# Side-chain changes in a minibinder against ribosomal protein bS6

The target is small ribosomal subunit protein bS6 from Fusobacteriales.

Target sequence: MRKYEIMYIINPTVLEEGREELVNQVNALLTSNGATIAKTEKWGERKLAYPIDKKKSGFYVLTTFEIDGTKLAEVESKLNIMESVMRYIVVKQD

Starting binder sequence: GPPTPEDREIRRKVRVQLVRIRRRHERESPKHVLAIAYIWFFIAFDPDHPEAVALLREFDALLKRPNPNAVSAAAIRDILNRAIAVVDQ

The two are predicted to dock like this:
């Protein structure tokens, strides 16, 4: 079990209730793969340095968690098909 | 425009991550290091920061090379140092 962070950017067309549901879906994806969620930070809507999918902004979420690293490939495969997640990065913590 | 308190807090977090990446970069693949640094640096700035945007283009160019894993440790350290300097402005 190692500590990781995931930063993901939600499509700005998703309304507040949909954003809450998506955050819950990402956390459930993590826990269904054996993760323990330490913290979820909603950073809010932010301008992107350059457009993603023609969008100039997005909603940034940072979640800190612990997981067996061998499970990350499955987590990422599911994130890749979540249409409202425009971009994500998983970073191993020291 | 001028950095907000939120911008400064995000840049502080990004700085921590860039320093960690710089410390460990020779232990990781060059492509992986560049990709992670690129994303962290991307989230710190908006389009109204031309020096940061120019550096993001440099990261992107390195990642688009036929073999990003052939990028030298010196080149990686150089771009990471420059990214940290921009964050420190």

All structures and outcomes described here are computed predictions, and none is an experimental measurement.

## Tyr38Ser and Asp46Gly

In the binder's second helix, Tyr38 lies against target Tyr50 and hydrogen-bonds to it, while Asp46, in the following loop, rests on target Lys47. Together, Tyr38Ser and Asp46Gly are predicted to be advantageous, and both are carried forward. Ser38 has no steady partner, and Gly46 only grazes target Lys47, Leu48 and Ala49. These sparser contacts do not explain the gain.

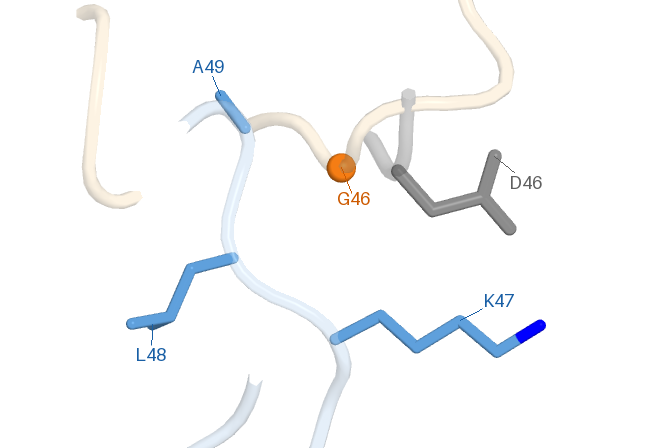
Asp46Gly, with the old residue in gray, the new one in orange and target Lys47, Leu48 and Ala49 in blue. Each close-up shows one of several predicted models, with close polar atoms joined by dashes; the description keeps to bonds found in a majority of the models.

## Gly46Val

Gly46Val puts a branched side chain where the binder's loop skims target Lys47 to Ala49. By the model, this variant is less likely to bind, so glycine stays. The complex cannot be placed with confidence, leaving its contacts unknown. The loop may need a backbone shape that glycine adopts more easily than valine or aspartate.

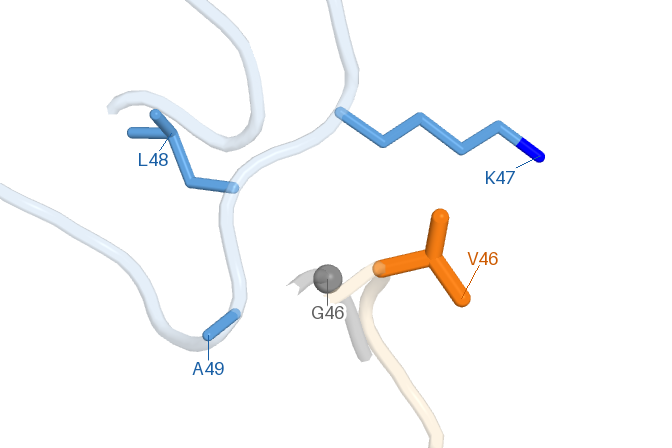
Gly46Val beside target Lys47, Leu48 and Ala49.

## Phe45Glu

Phe45Glu replaces a binder loop residue that only brushes target Leu48 and Ala49. The change is predicted to be deleterious and is dropped. Glu45 is similarly peripheral, near target Lys47 and Ala49, so the cost may lie within the binder, where the ring could support the fold.

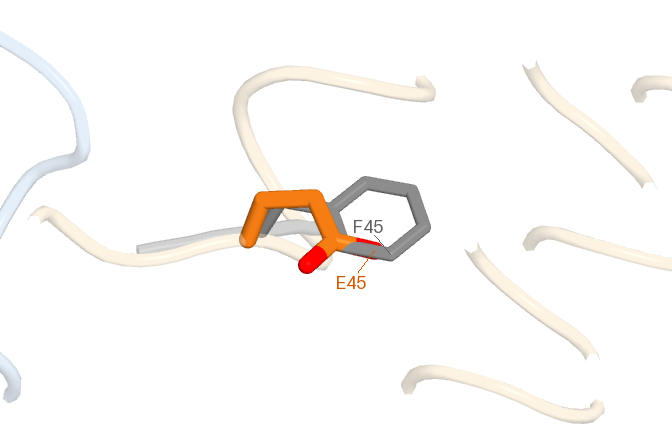
Phe45Glu, with no target residue near enough to draw.

## Ser38His and Trp40Phe

Ser38His and Trp40Phe both alter the second helix, where Ser38 lacks a partner and Trp40 leans on target Ile89. The pair is predicted to be highly beneficial and joins the best design so far.

His38 hydrogen-bonds to target Tyr50, and Phe40 settles among Met7, Trp43 and Leu62 on the target's strands. The binder shifts, and its Lys13 gains a salt bridge to target Glu41 and contact with Trp43. The smaller ring plausibly fits this hydrophobic patch better, though neither change can be credited alone.

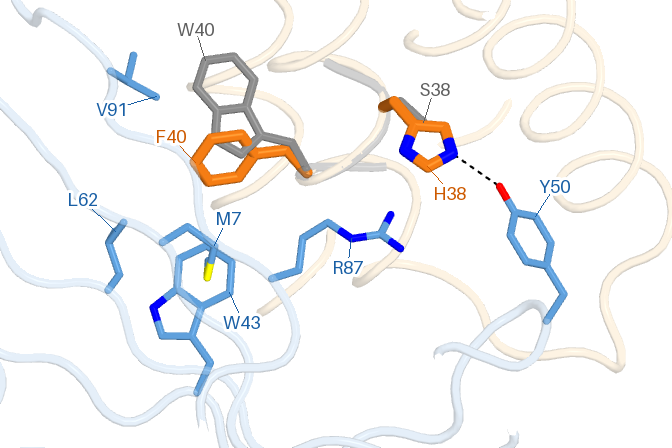
Trp40Phe and Ser38His near target Met7, Trp43, Tyr50 and Leu62, with the old binder laid onto the new pose.

## Glu6Arg

Glu6Arg reverses a charge in the first helix, at the fringe of target Trp43 and Arg46. The model finds binding less likely, and Glu6 is retained. Arg6 does hydrogen-bond to the backbone of target Trp43, but a positive charge near target Arg46 may cost more than that bond returns.

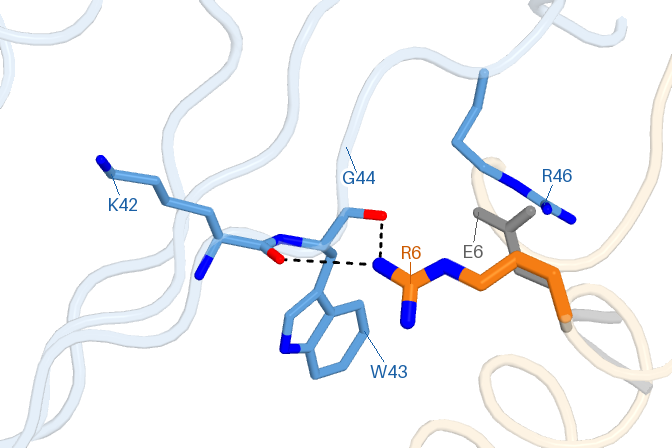
Glu6Arg with target Lys42, Trp43, Gly44 and Arg46.

## Arg24Glu and Phe42Tyr

This variant combines Arg24Glu with Phe42Tyr. Binder Arg24 hydrogen-bonds to the backbone of target Gln93, and Phe42 nestles against the target loop residues Leu48, Ala49, Tyr50 and Ile52. The combination is predicted to be severely damaging and is discarded.

Glu24 makes no lasting contact, whereas Tyr42 keeps the ring's neighbors and bonds to the backbone of target Tyr50. Losing the arginine, burying a hydroxyl among nonpolar groups, or both could be responsible.

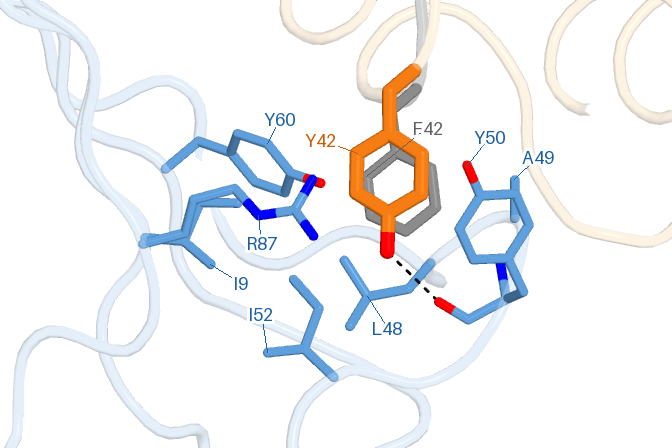
Phe42Tyr among target Leu48, Ala49, Tyr50 and Ile52.

## Gln17Asn

Gln17Asn shortens a first-helix side chain that hydrogen-bonds to target Glu5. Predicted to be deleterious, it is not kept. Asn17 touches target Val91 instead, and binder Arg20 loses its salt bridge to Glu5. The amide probably needs glutamine's extra methylene to reach the carboxylate.

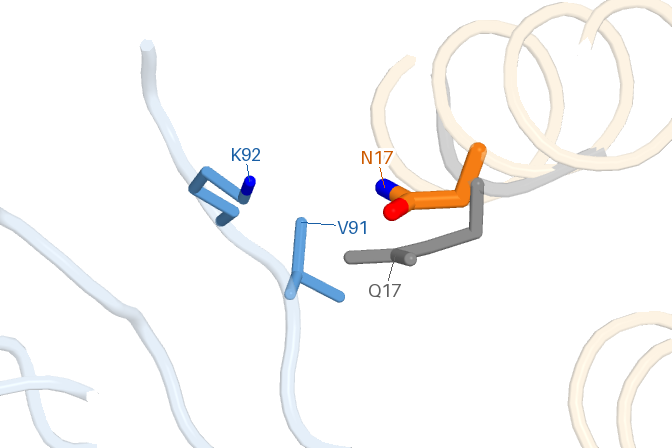
Gln17Asn near target Val91 and Lys92, with the old binder laid onto the new pose.

## Phe42Trp

Phe42Trp enlarges the binder ring that meets target Leu48, Ala49, Tyr50 and Ile52. The variant is modelled as less likely to bind, so Phe42 remains. Tryptophan touches the same residues, but binder Asp60 loses its hydrogen bond to target Tyr50, suggesting that the added bulk disturbs the fit around this loop.

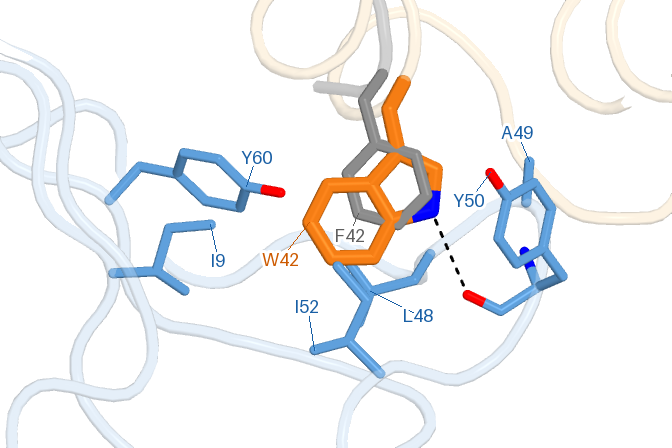
Phe42Trp with target Leu48, Ala49, Tyr50 and Ile52.

## Ile39Ala

Ile39Ala trims a second-helix residue seated on target Ile9, Tyr88 and Ile89. The predicted effect is damaging, and isoleucine is kept. Ala39 scarcely reaches target Arg87 and Ile89, and the binder moves, separating its Lys13 from target Glu41 and Trp43. Hydrophobic bulk here appears to help hold the pose.

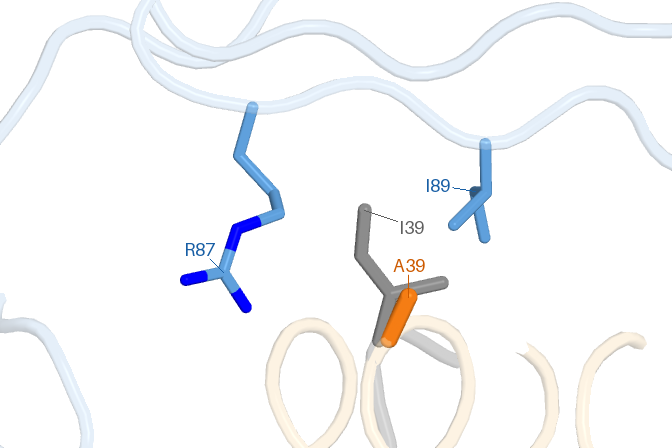
Ile39Ala near target Arg87 and Ile89, with the old binder laid onto the new pose.

## Lys13Ile

In the first helix, Lys13 pairs with target Glu41 and lies along target Trp43. With Lys13Ile, binding is much less likely by the model, and the change is rejected. Ile13 still meets Trp43 but cannot form the salt bridge, and the bridge from binder Arg20 to target Glu5 also disappears. Lysine probably suits this site by offering both a nonpolar stem and a charged tip.

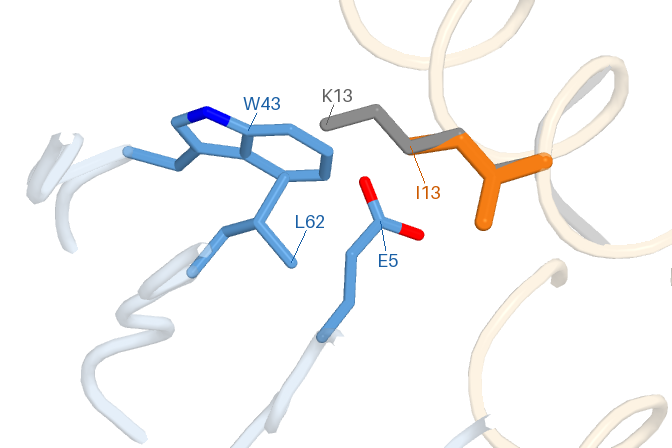
Lys13Ile with target Glu5, Trp43 and Leu62, the old binder laid onto the new pose.

## Ile43Phe

Binder Ile43, late in the second helix, touches target Trp43 and Tyr60, and its backbone hydrogen-bonds to target Arg46. Ile43Phe is predicted to be deleterious and is set aside. The ring keeps target Tyr60 and reaches Met7, Ile9 and Arg87 to Ile89, but the pose shifts, and both the backbone bond and the salt bridge of binder Lys13 are lost. Making room for the ring seems to displace useful contacts.

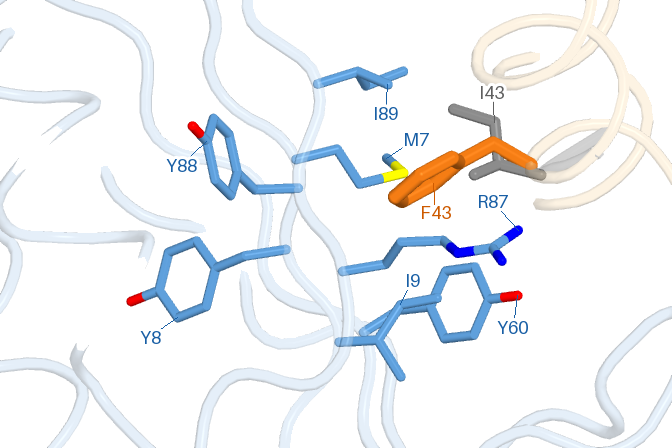
Ile43Phe among target Met7, Ile9, Tyr60 and Ile89, with the old binder laid onto the new pose.

## Ile36Ala

Ile36Ala shrinks a second-helix side chain that covers target Ile89 and Val91. The change is predicted to be advantageous and enters the best design so far. Ala36 retains contact with Ile89. Binder Glu28 gains a salt bridge to target Lys92, which binder Arg24 now also touches, despite nearing the like charge of target Arg2. The smaller residue may let this end of the binder settle closer.

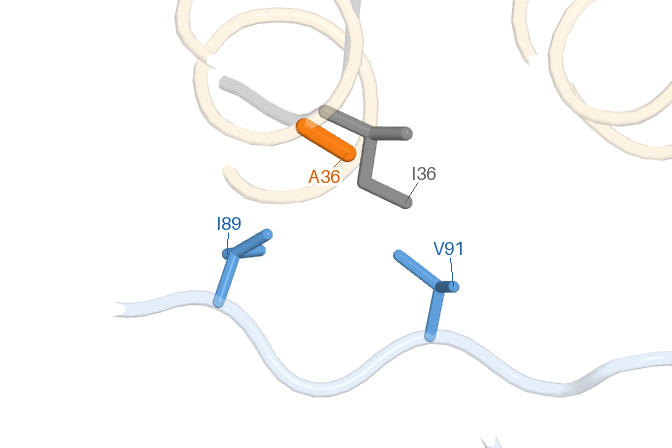
Ile36Ala beside target Ile89 and Val91.

## Asp7Asn

Asp7Asn neutralizes a first-helix residue that forms a salt bridge with target Arg46. Binding becomes less likely in the model, so Asp7 stays. Asn7 still hydrogen-bonds to Arg46. Since the side chains are nearly the same shape, the missing charge is the likely cause.

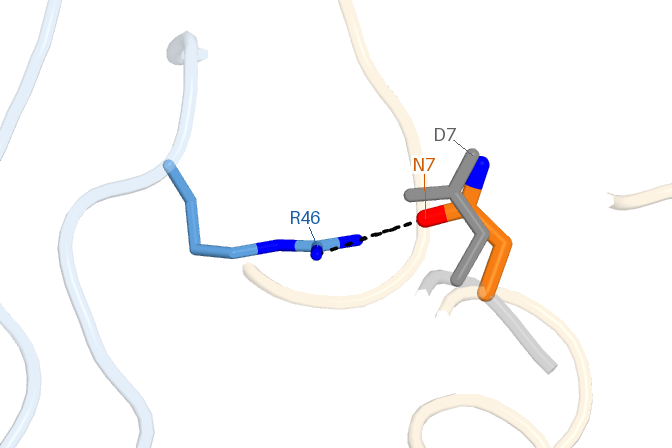
Asp7Asn opposite target Arg46.

## Phe40Met and Phe42Tyr

Phe40Met alters the binder ring on target Met7, Trp43, Leu62 and Val91, and Phe42Tyr the ring against the target's Leu48 to Ile52 loop. The pair is predicted to be strongly deleterious, and neither is kept.

Met40 holds only target Met7, while Tyr42 again bonds to the backbone of target Tyr50. Reduced hydrophobic coverage is a plausible cause, but the hydroxyl may share the blame, since both variants carrying it fare much worse.

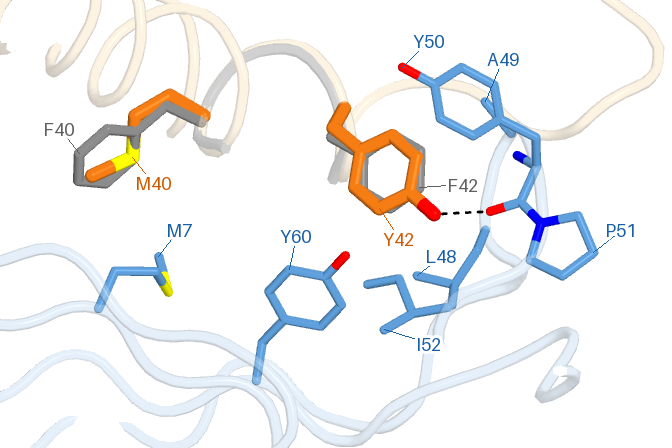
Phe42Tyr and Phe40Met with target Met7, Leu48, Tyr50 and Ile52.

## Arg24Lys and Phe40Trp

Arg24Lys replaces a binder residue that now lies against target Lys92 and Asp94 and bonds to the latter's backbone. Phe40Trp restores the starting residue over the target's Met7 patch. By the model, this variant is far less likely to bind, and it is dropped.

Trp40 touches target Met7 and Val91 but misses Trp43 and Leu62. Lys24 bonds to the backbone of target Lys92, while binder Glu28 and His32 lose their hold on that strand. A poorer fit for tryptophan would agree with the earlier Trp40Phe variant, but the changes cannot be separated.

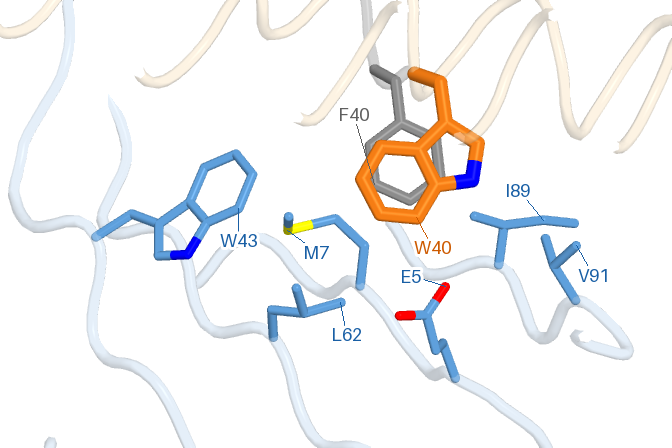
Phe40Trp near target Met7, Trp43, Leu62 and Val91.

## Arg20His

In the first helix, Arg20 forms a salt bridge with target Glu5 and touches target Gln93. Arg20His is predicted to be roughly neutral, and the best design so far keeps arginine. His20 stays against Gln93 and bonds to the backbone of target Lys92, while binder Arg24 gains a salt bridge to target Asp94. These gains may offset the bridges lost by binder positions 20 and 28.

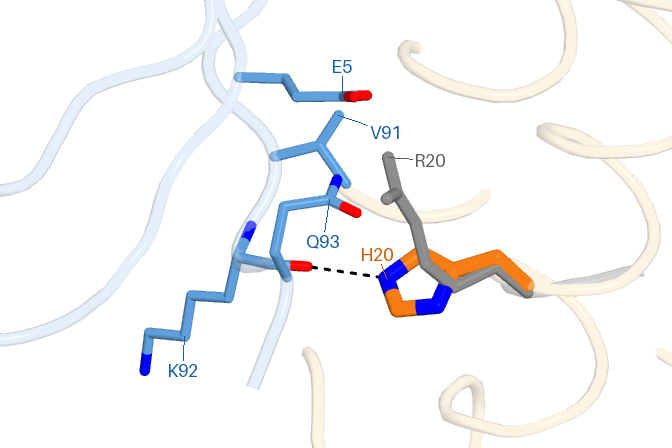
Arg20His with target Glu5, Val91, Lys92 and Gln93.

## Ile43Ala

Ile43Ala cuts back the binder side chain lying against target Trp43, Arg46 and Tyr60. It is predicted to be beneficial and is adopted. Ala43 still touches Trp43 and Tyr60 and keeps the backbone bond to Arg46. Binder Val14 now reaches target Trp43, and binder Arg20 bonds to the backbone of target Gln93. Taken with Ile43Phe, this suggests a tight site where a small residue allows a closer approach.

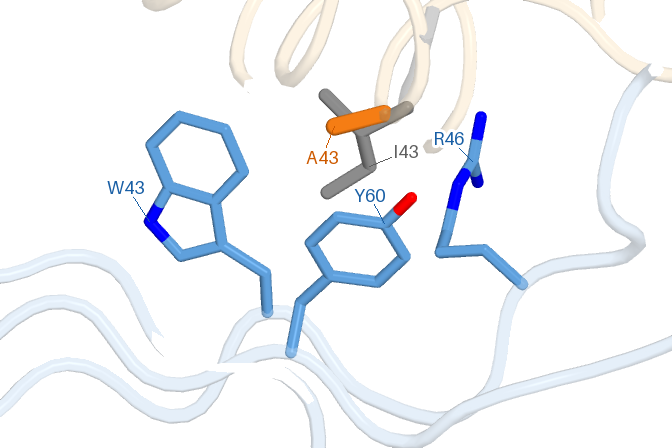
Ile43Ala among target Trp43, Arg46 and Tyr60.

## What bS6 wants from a binder

The best design overall carries Ile36Ala, Tyr38His, Trp40Phe, Ile43Ala and Asp46Gly. By the model, it is far more likely to bind than the start, and its interface is predicted with confidence.

Final binder sequence: GPPTPEDREIRRKVRVQLVRIRRRHERESPKHVLAAAHIFFFAAFGPDHPEAVALLREFDALLKRPNPNAVSAAAIRDILNRAIAVVDQ

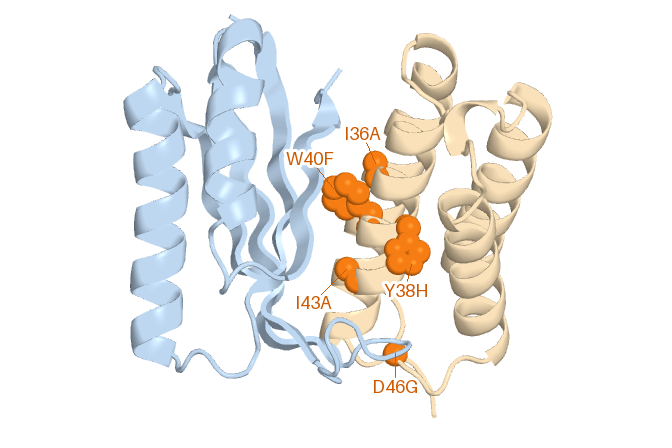
The whole final complex, with the target pale blue, the binder pale orange and side chains that differ from the start as orange spheres.

The predictions favor a second helix that mixes large and small nonpolar residues. Binder Ile39 and Phe40 cover the target's strands around Met7, and Phe42 fits its Leu48 to Ile52 loop. Beside them, alanine is preferred to isoleucine at binder positions 36 and 43. Binder His38 hydrogen-bonds to target Tyr50 and Arg87, although its contribution, like that of Phe40, is never isolated. In the binder's loop, the predictions favor Phe45 over glutamate and Gly46 over valine.

Along the first helix, they favor matched charge and reach: Asp7 for target Arg46, Gln17 for target Glu5, and especially Lys13 for target Glu41 and Trp43. At binder position 20, histidine is predicted to be tolerated.

The predictions argue against enlarging binder residues 42 and 43, shrinking 39 or 17, removing the charge at 7 or 13, and placing arginine at 6. Several variants gain a hydrogen bond or hydrophobic contact and still fare worse, so each new contact is best weighed against what it displaces.